Target, a peptidyl-prolyl cis-trans isomerase from Archangiaceae: MNRLFPLLSACLLFALSACDGGSSESGDPTQVSYAAALGVDLGAMNRSESGLYTQDLAVGTGATEVSIGRYLEVHYTGWLPDGTQFDSSRGTNKPFEFRFGYDRVIAGWEEGLVGMKAGSKRRLVIPSTLGYGARGSPPVIPPHSVLIFDVEVLTAR

Starting design, a 92-residue minibinder: DLEEEYERIEERYEEFKRNGGKRVYRPGMVPYSDEELREFGRIFNKLKRLFERLQRGEDTEELRREIRRRFEEMERFQRRTMREMLREMRRQ

Computed backbone of the complex, before any changes:
């Protein structure tokens, strides 16, 4: 009984790894732990059918809503669940300017920024299927990563 | 303003050429494949040549119309490759 356990455990670990890869193609926001400093509370967020979690931290008053074709200037910060900040526009104090729906960004942004206005701040908790998927973005983003972003729209035009 | 849009596309192309074609430079951005980057570059080089004519003083409505057509070509490329990327990511 006990002498077979190591071999079965090794095979099971390999099979579980393969099954996990085959049975779950996404990093699931509900299946990871978040560093306390991030202040992530999924229960306080809205979950869409895609598995994206959003939370308005501030509601902007600008006249124009983010939609495909708009030119945006945003500040953002992105973290991994362990609290590692992997990118931010605030470090250089230079807003990221892009054309929404045209410039290539992750699917979680394509969905999650819709409807924001100048002055809006929104937190996104992004399943890996709406981020960098099974490939990740080495070396910064591991495979199957949940991503946390805070995004502030400075201008939308 | 055609010049502002050209500068934006130039910035994106240079960014992808240096970093995004092989590795994500900014996590909010998803790289183009080598084939996609070549197509991006092909369209951008058409725009670049047209803007060089505009900057030399050839400011005609015909030239401006051709520039707009090339922006539309870029827009179609960006929308198509975005849809393809989103479909591929969902299979992951």
């Amino acid at each position: 009984m006990n002498r077979l356990f190591p071999l079965l455990s090794a095979c099971l670990l390999f099979a579980l790894s393969a099954c996990d890869g085959g049975s779950s193609e996404s990093g699931d926001p509900t299946q990871v732990s978040y560093a306390a400093a991030l202040g992530v509370d999924l229960g306080a967020m809205n979950r869409s059918e895609s598995g994206l979690y959003t939370q308005d931290l501030a509601v902007g008053t600008g006249a124009t809503e983010v939609s495909i074709g708009r030119y945006l200037e945003v500040h953002y910060t992105g973290w991994l669940p362990d609290g590692t900040q992997f990118d931010s526009s605030r470090g250089t104090n230079k807003p990221f300017e892009f054309r929404f729906g045209y410039d290539r960004v992750i699917a979680g942004w394509e969905e999650g920024l819709v409807g924001m206005k100048a002055g809006s701040k929104r937190r996104l908790v992004i399943p890996s299927t709406l981020g960098y998927g099974a490939r990740g973005s080495p070396p910064v983003i591991p495979p199957h990563s949940v991503l946390i972003f805070d995004v502030e729209v400075l201008t939308a035009r | 303003d055609l010049e502002e849009e050209y500068e934006r596309i130039e910035e994106r192309y240079e960014e992808f050429k240096r970093n995004g074609g092989k590795r994500v430079y900014r996590p909010g951005m998803v790289p183009y494949s080598d084939e996609e980057l070549r197509e991006f570059g092909r369209i951008f080089n058409k725009l670049k040549r047209l803007f060089e004519r505009l900057q030399r003083g050839e400011d005609t409505e015909e030239l401006r119309r051709e520039i707009r057509r090339r922006f539309e070509e870029m827009e179609r490329f960006q929308r198509r490759t975005m849809r393809e990327m989103l479909r591929e990511m969902r299979r992951q």

The target site combined an aromatic-rich pocket (Y76, F86, F96, V105, I106, W109, Y132) with a neighbouring, partly charged stretch from E97 to R104. The binder laid its loop at positions 24 to 32 across the pocket, while its three helices met the surrounding surface. All structures and binding outcomes here were computed, not measured. Each variant was made from, and compared with, the best design so far, called the parent sequence.

The Q78->W variant of this binder was predicted to bind far less tightly than the parent sequence. Binder Q78, in helix 3, had rested against target Y102. With tryptophan there, the complex could not be modelled reliably. The indole may have been too bulky for the space, though no contacts were available to confirm this.

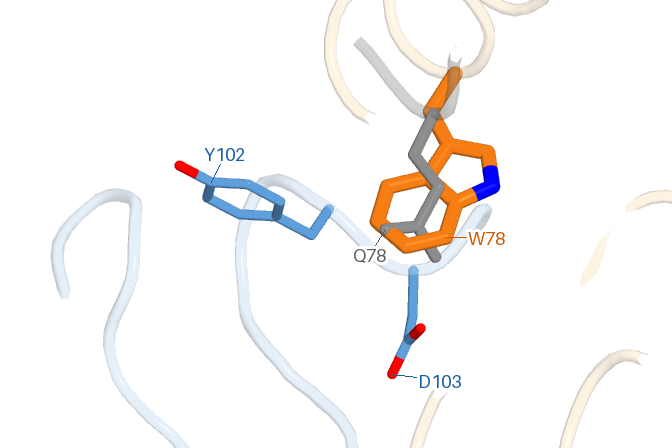
Q78->W, with the old side chain in gray, the new one in orange, and target Y102 and D103 in blue. Dashes in these pictures mark polar contacts in a single prediction; the description keeps to bonds found in a majority of the models.

The binder was changed by Y32->R, and a large impairment of predicted binding followed. The loop tyrosine had lain against target R104, and the variant had no dependable binding geometry. An aromatic ring can stack on an arginine, whereas another positive charge would plausibly repel it.

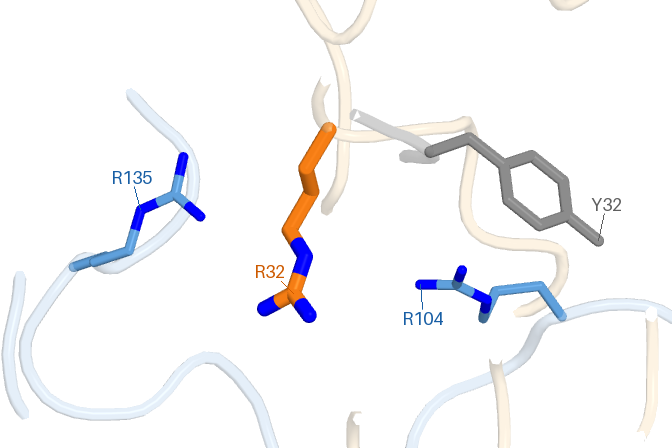
Y32->R, overlaid on the earlier design's pose, with target R104 and R135.

For E5->R with M82->N, the predicted direction of binding was upward. In helix 3, N82 replaced methionine's packing against target R104 and E110 with hydrogen bonds to the backbone of target G101 and Y102, a task suited to a short amide. In helix 1, position 5 lost target Y71 and brought a like charge near target R99. Binder E4 gained a salt bridge to target R157, while binder R8 lost its bridge to target D103. N82 seemed the likelier benefit, but neither mutation was tested alone. Both entered the parent sequence.

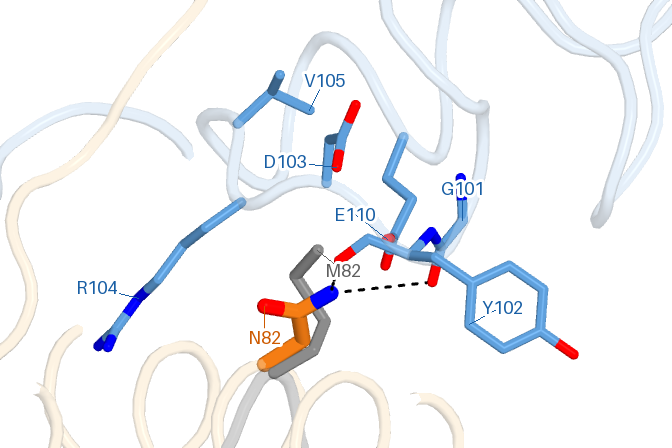
M82->N with target G101, Y102, R104 and E110.

E4->H with R79->G in the binder greatly weakened modelled binding. H4, in helix 1, lost the salt bridge to target R157 and only grazed target E97. G79 gave up arginine's hydrogen bond to the target G101 backbone and most of its contact with target Y102. Glycine may also have destabilised helix 3, but the two mutations' costs could not be separated.

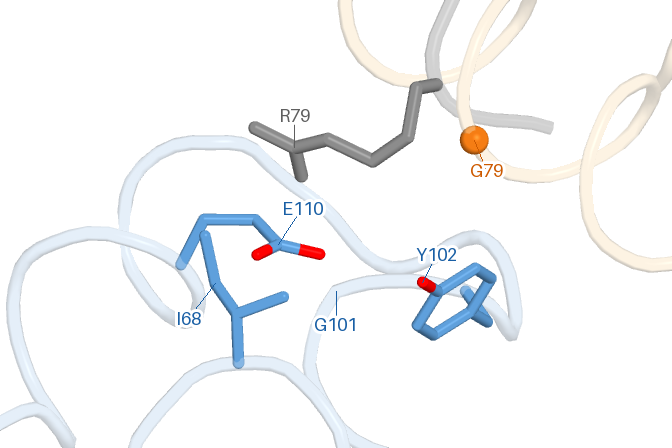
R79->G with target I68, G101, Y102 and E110.

For the variant carrying R8->F and G28->P, the computed verdict was an improved binder. In helix 1, F8 kept contact with target Y71 and spread over target E97, F98 and R99, giving up a salt bridge to E97 but removing a positive charge near target R157. In the loop, G28 had only skimmed the pocket in the parent sequence. P28 nestled among target Y76, F96, V105, I106 and W109, with its backbone hydrogen-bonded to target I106 and Y132. A rigid, nonpolar ring plausibly suited this pocket, although the gain belonged to the pair. Both were carried forward.

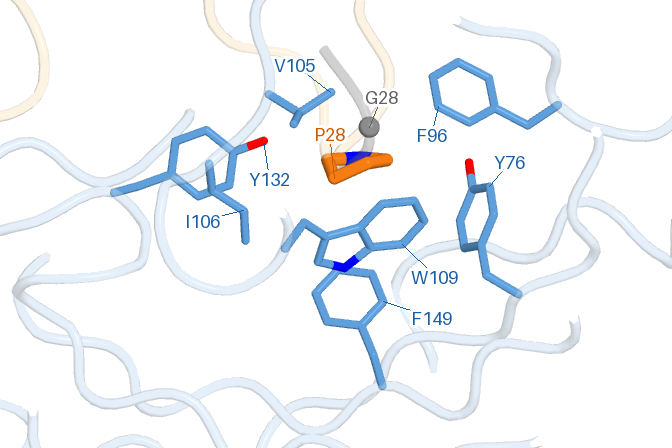
G28->P with target Y76, F96, V105, I106, W109 and Y132.

The thing to know about P28->R with Q78->V was that it greatly weakened the predicted interaction. No trustworthy arrangement of the complex emerged. Binder P28 had occupied the pocket and binder Q78 had leaned on target Y102. A long, charged side chain probably fitted the hydrophobic pocket poorly, but valine in helix 3 may have contributed too.

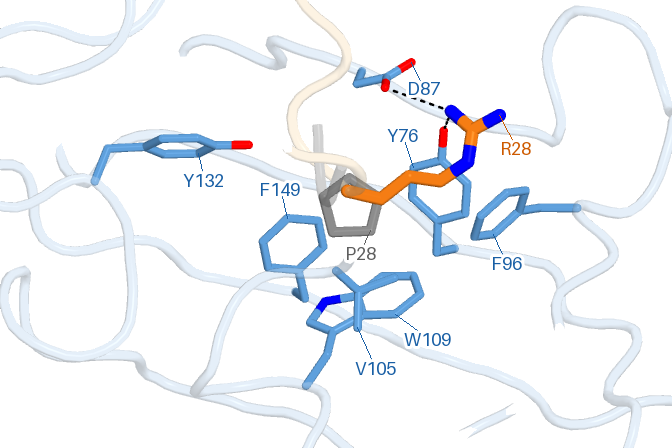
P28->R with target Y76, D87, F96, W109 and Y132.

The variant with M29->L and M89->Q was predicted to bind about as tightly as the parent sequence. Loop residue L29 preserved methionine's contact with target F96 and its backbone hydrogen bond to target Y132. In helix 3, Q89 exchanged packing against target Y132 for a hydrogen bond to the target G131 backbone. Binder R26 lost its links to target Y76 and D87. The changes may have offset one another, and neither mutation was kept.

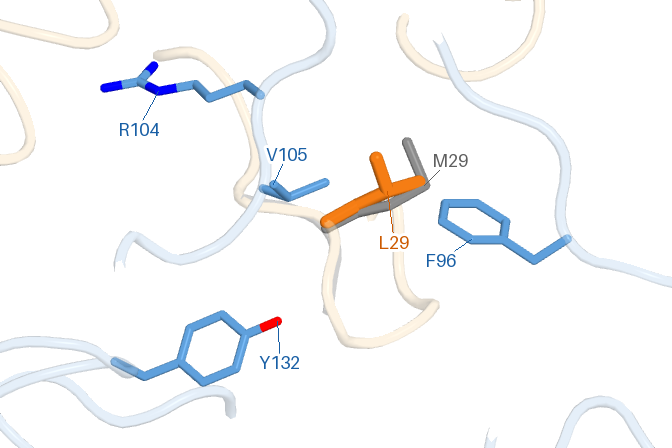
M29->L with target F96, R104, V105 and Y132.

The binder was changed by Y25->M, and what followed was enhanced predicted binding. This loop tyrosine had made no persistent target contact, and methionine merely brushed target S137. The hydrogen bond from the binder P31 backbone to target R104 disappeared, as did a salt bridge from binder E88 to target R135. The contacts did not explain the gain. M25 joined the parent sequence.

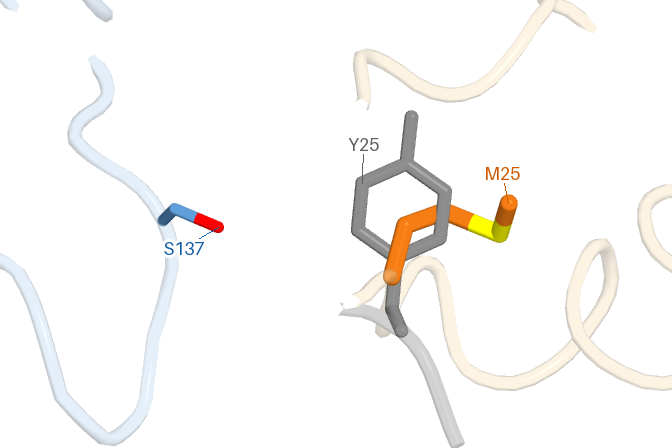
Y25->M with target S137.

For F16->H, computed binding moved in neither direction. F16, in helix 1, had only a glancing contact with target R104, and histidine had no lasting one, which suggested a peripheral position. Binder E88 regained its salt bridge to target R135, but the parent sequence stood.

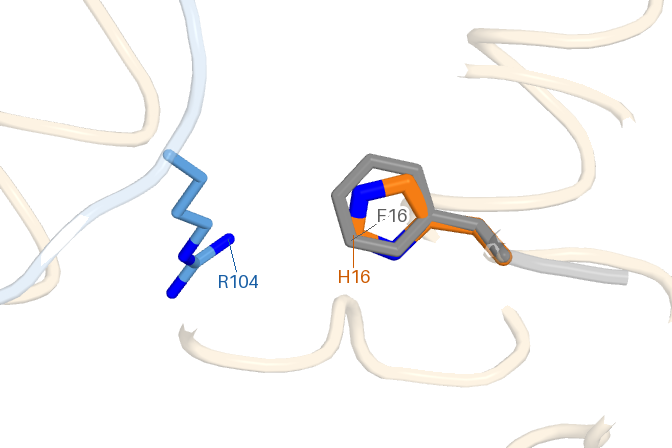
F16->H with target R104.

E75->R in the binder weakened predicted binding to the target. The helix 3 side chain still lay against target Y102, but its salt bridge to target R99 was gone, as was the bridge from binder R79 to target E110. Reversing the charge beside a target arginine was the probable cause.

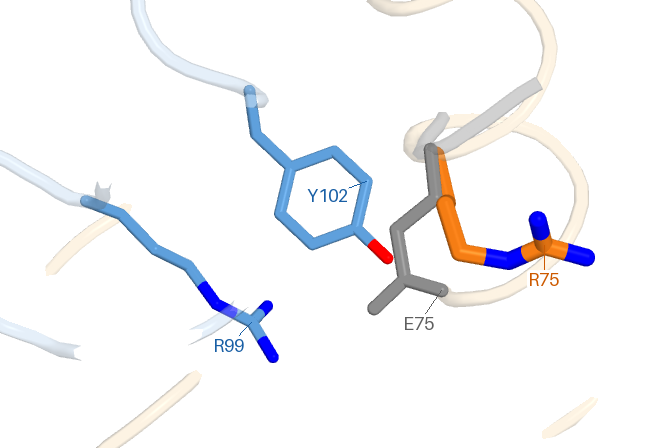
E75->R with target R99 and Y102.

For the variant with Y32->D and T81->D, the modelled verdict was a severely impaired binder. It could not be placed on the target with confidence. Binder Y32 had pressed against target R104, which T81 in helix 3 scarcely reached. Acids might have been expected to suit that arginine, but together with Y32->R the result suggested that the ring mattered more than charge. The part played by D81 remained unresolved.

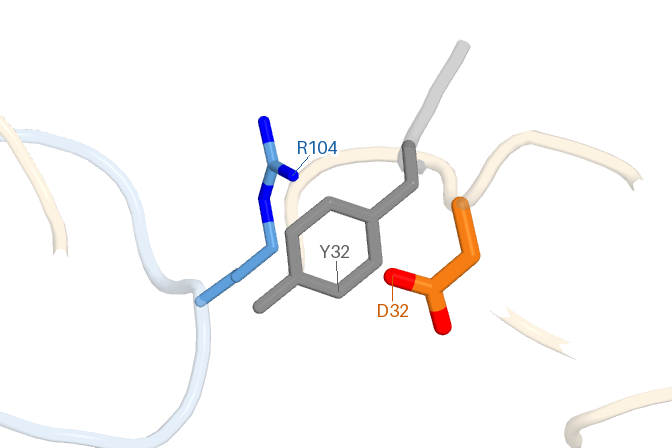
Y32->D with target R104.

The main point about R26->Q was that it left the predicted interaction essentially alone. Glutamine kept this loop position's hydrogen bond to target Y76, while losing the salt bridge to target D87 and the hydrogen bond to the target S88 backbone. Those lost contacts therefore appeared dispensable. The parent sequence retained R26.

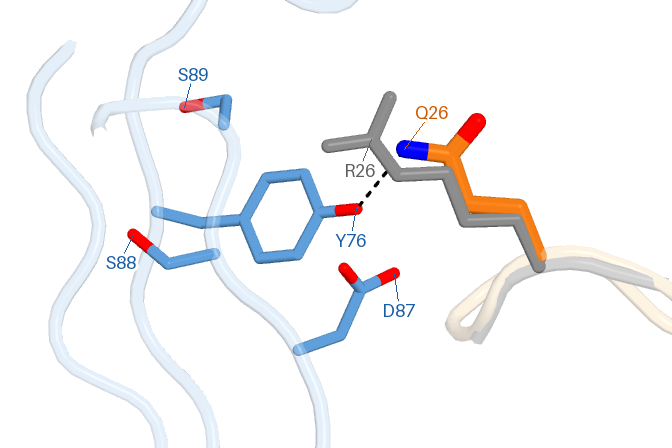
R26->Q with target Y76, D87, S88 and S89.

The variant with P28->S and L86->K was predicted to bind less tightly than the parent sequence. S28 preserved the backbone hydrogen bonds to target I106 and Y132, but its packing shrank to target W109. In helix 3, K86 turned a marginal position into contact with target A107 and a salt bridge to target E110. Those additions apparently did not repay an underfilled pocket, though neither mutation was isolated.

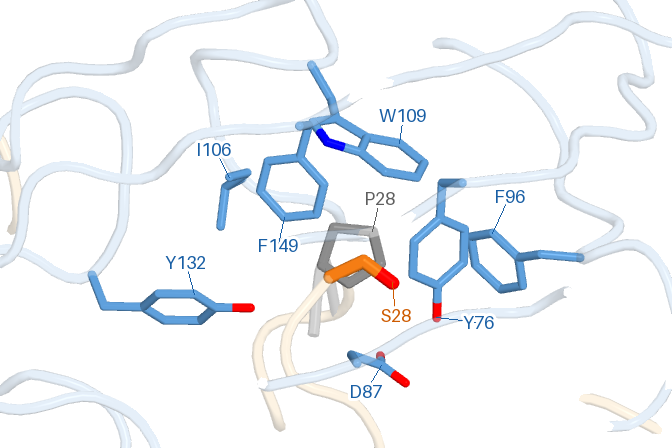
P28->S with target Y76, F96, I106, W109 and Y132.

The binder was changed by L86->I, with no net effect on computed binding. Leucine had hovered at the edge of target A107, T129 and L130. Isoleucine settled against A107, and binder V24 picked up target P139. This extra nonpolar contact seemed to count for little, and the mutation was not retained.

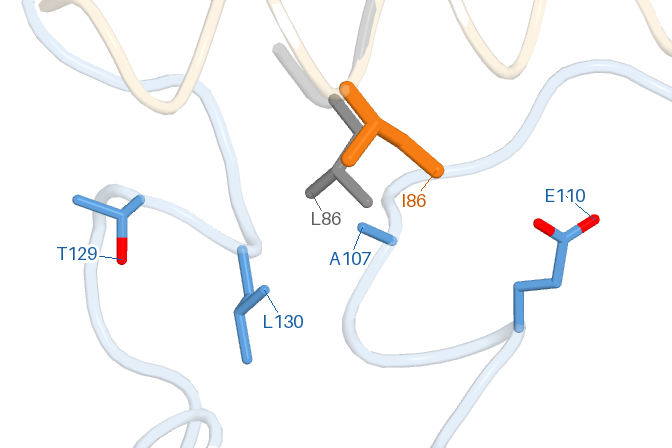
L86->I with target A107, E110, T129 and L130.

For E36->Q with Q78->A, the predicted direction of binding was steeply downward. Neutral Q36, in helix 2, lost the salt bridge to target R104. A78 still touched target Y102, but binder N82 lost its hydrogen bond to that residue's backbone, and binder R79 its bridge to target E110. Lost charge pairing, a shifted helix 3, or both could have been responsible.

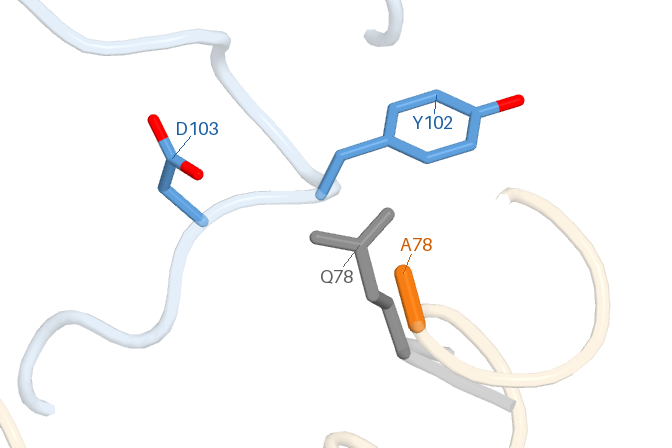
Q78->A with target Y102 and D103.

R26->T with Q78->N in the binder sharply weakened modelled binding. T26 made only faint contacts, losing even the hydrogen bond to target Y76 that glutamine had preserved. N78 still met target Y102, but binder R79 lost its hydrogen bond to the target G101 backbone. Shorter reach may have mattered at either position.

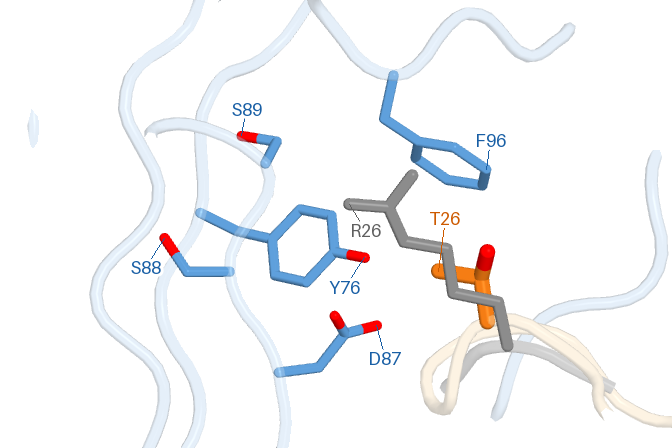
R26->T with target Y76, D87, S88 and F96.

For the variant with P27->I and E36->W, the predicted verdict was an impaired binder. In the loop, I27 kept proline's contacts with target Y76, F86, Y132 and I141, and added a backbone hydrogen bond to target D87. W36 hardly reached target R104 and could not form glutamate's salt bridge. That loss was the more evident explanation and agreed with the variant containing E36->Q, although a more flexible loop may also have been costly.

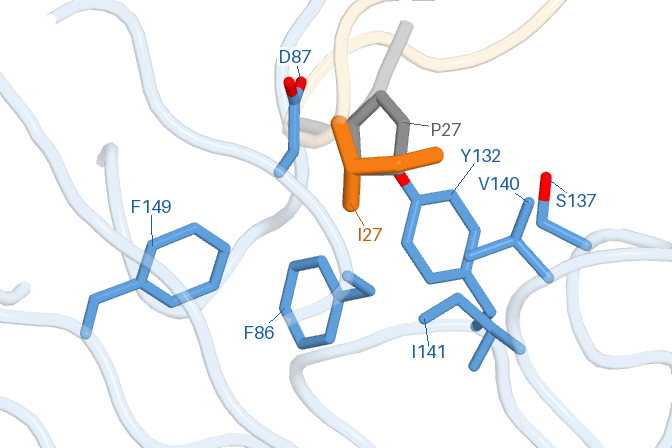
P27->I with target F86, D87, Y132 and I141.

The best design overall carried E5->R, R8->F, Y25->M, G28->P and M82->N. It had a confidently modelled interface and was predicted to bind far better than the starting design.

Final sequence: DLEERYEFIEERYEEFKRNGGKRVMRPPMVPYSDEELREFGRIFNKLKRLFERLQRGEDTEELRREIRRRFEEMERFQRRTNREMLREMRRQ

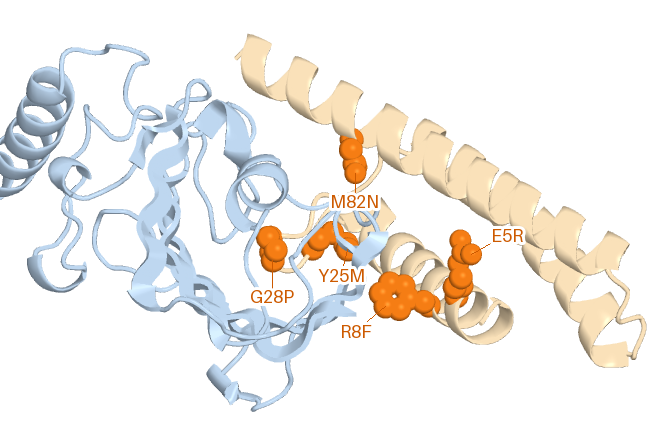
The final complex, with the target in pale blue, the binder in pale orange, and side chains that differ from the start as orange spheres.

The predictions favored a binder whose loop at positions 27 to 30 covered the aromatic pocket, with proline at 28 and backbone hydrogen bonds to target Y76, R104, I106 and Y132. Beside target R104, they favored an aromatic ring at binder position 32 and, judging from paired mutations, an acid at 36. Helix 3 did best with an acid at 75 facing target R99, and with binder Q78, R79 and N82 around target G101 and Y102. Phenylalanine at binder position 8 suited the target strand from E97 to R99, though it, like P28 and N82, arrived with a partner mutation. Methionine at 25 helped on its own for unclear reasons.

The binder tolerated histidine at 16, glutamine at 26, isoleucine at 86, and leucine at 29 together with glutamine at 89. The predictions disfavored charged residues at 32, a positive charge at 75 and tryptophan at 78. They also went against every paired variant that replaced binder P28, E36, Q78 or R79.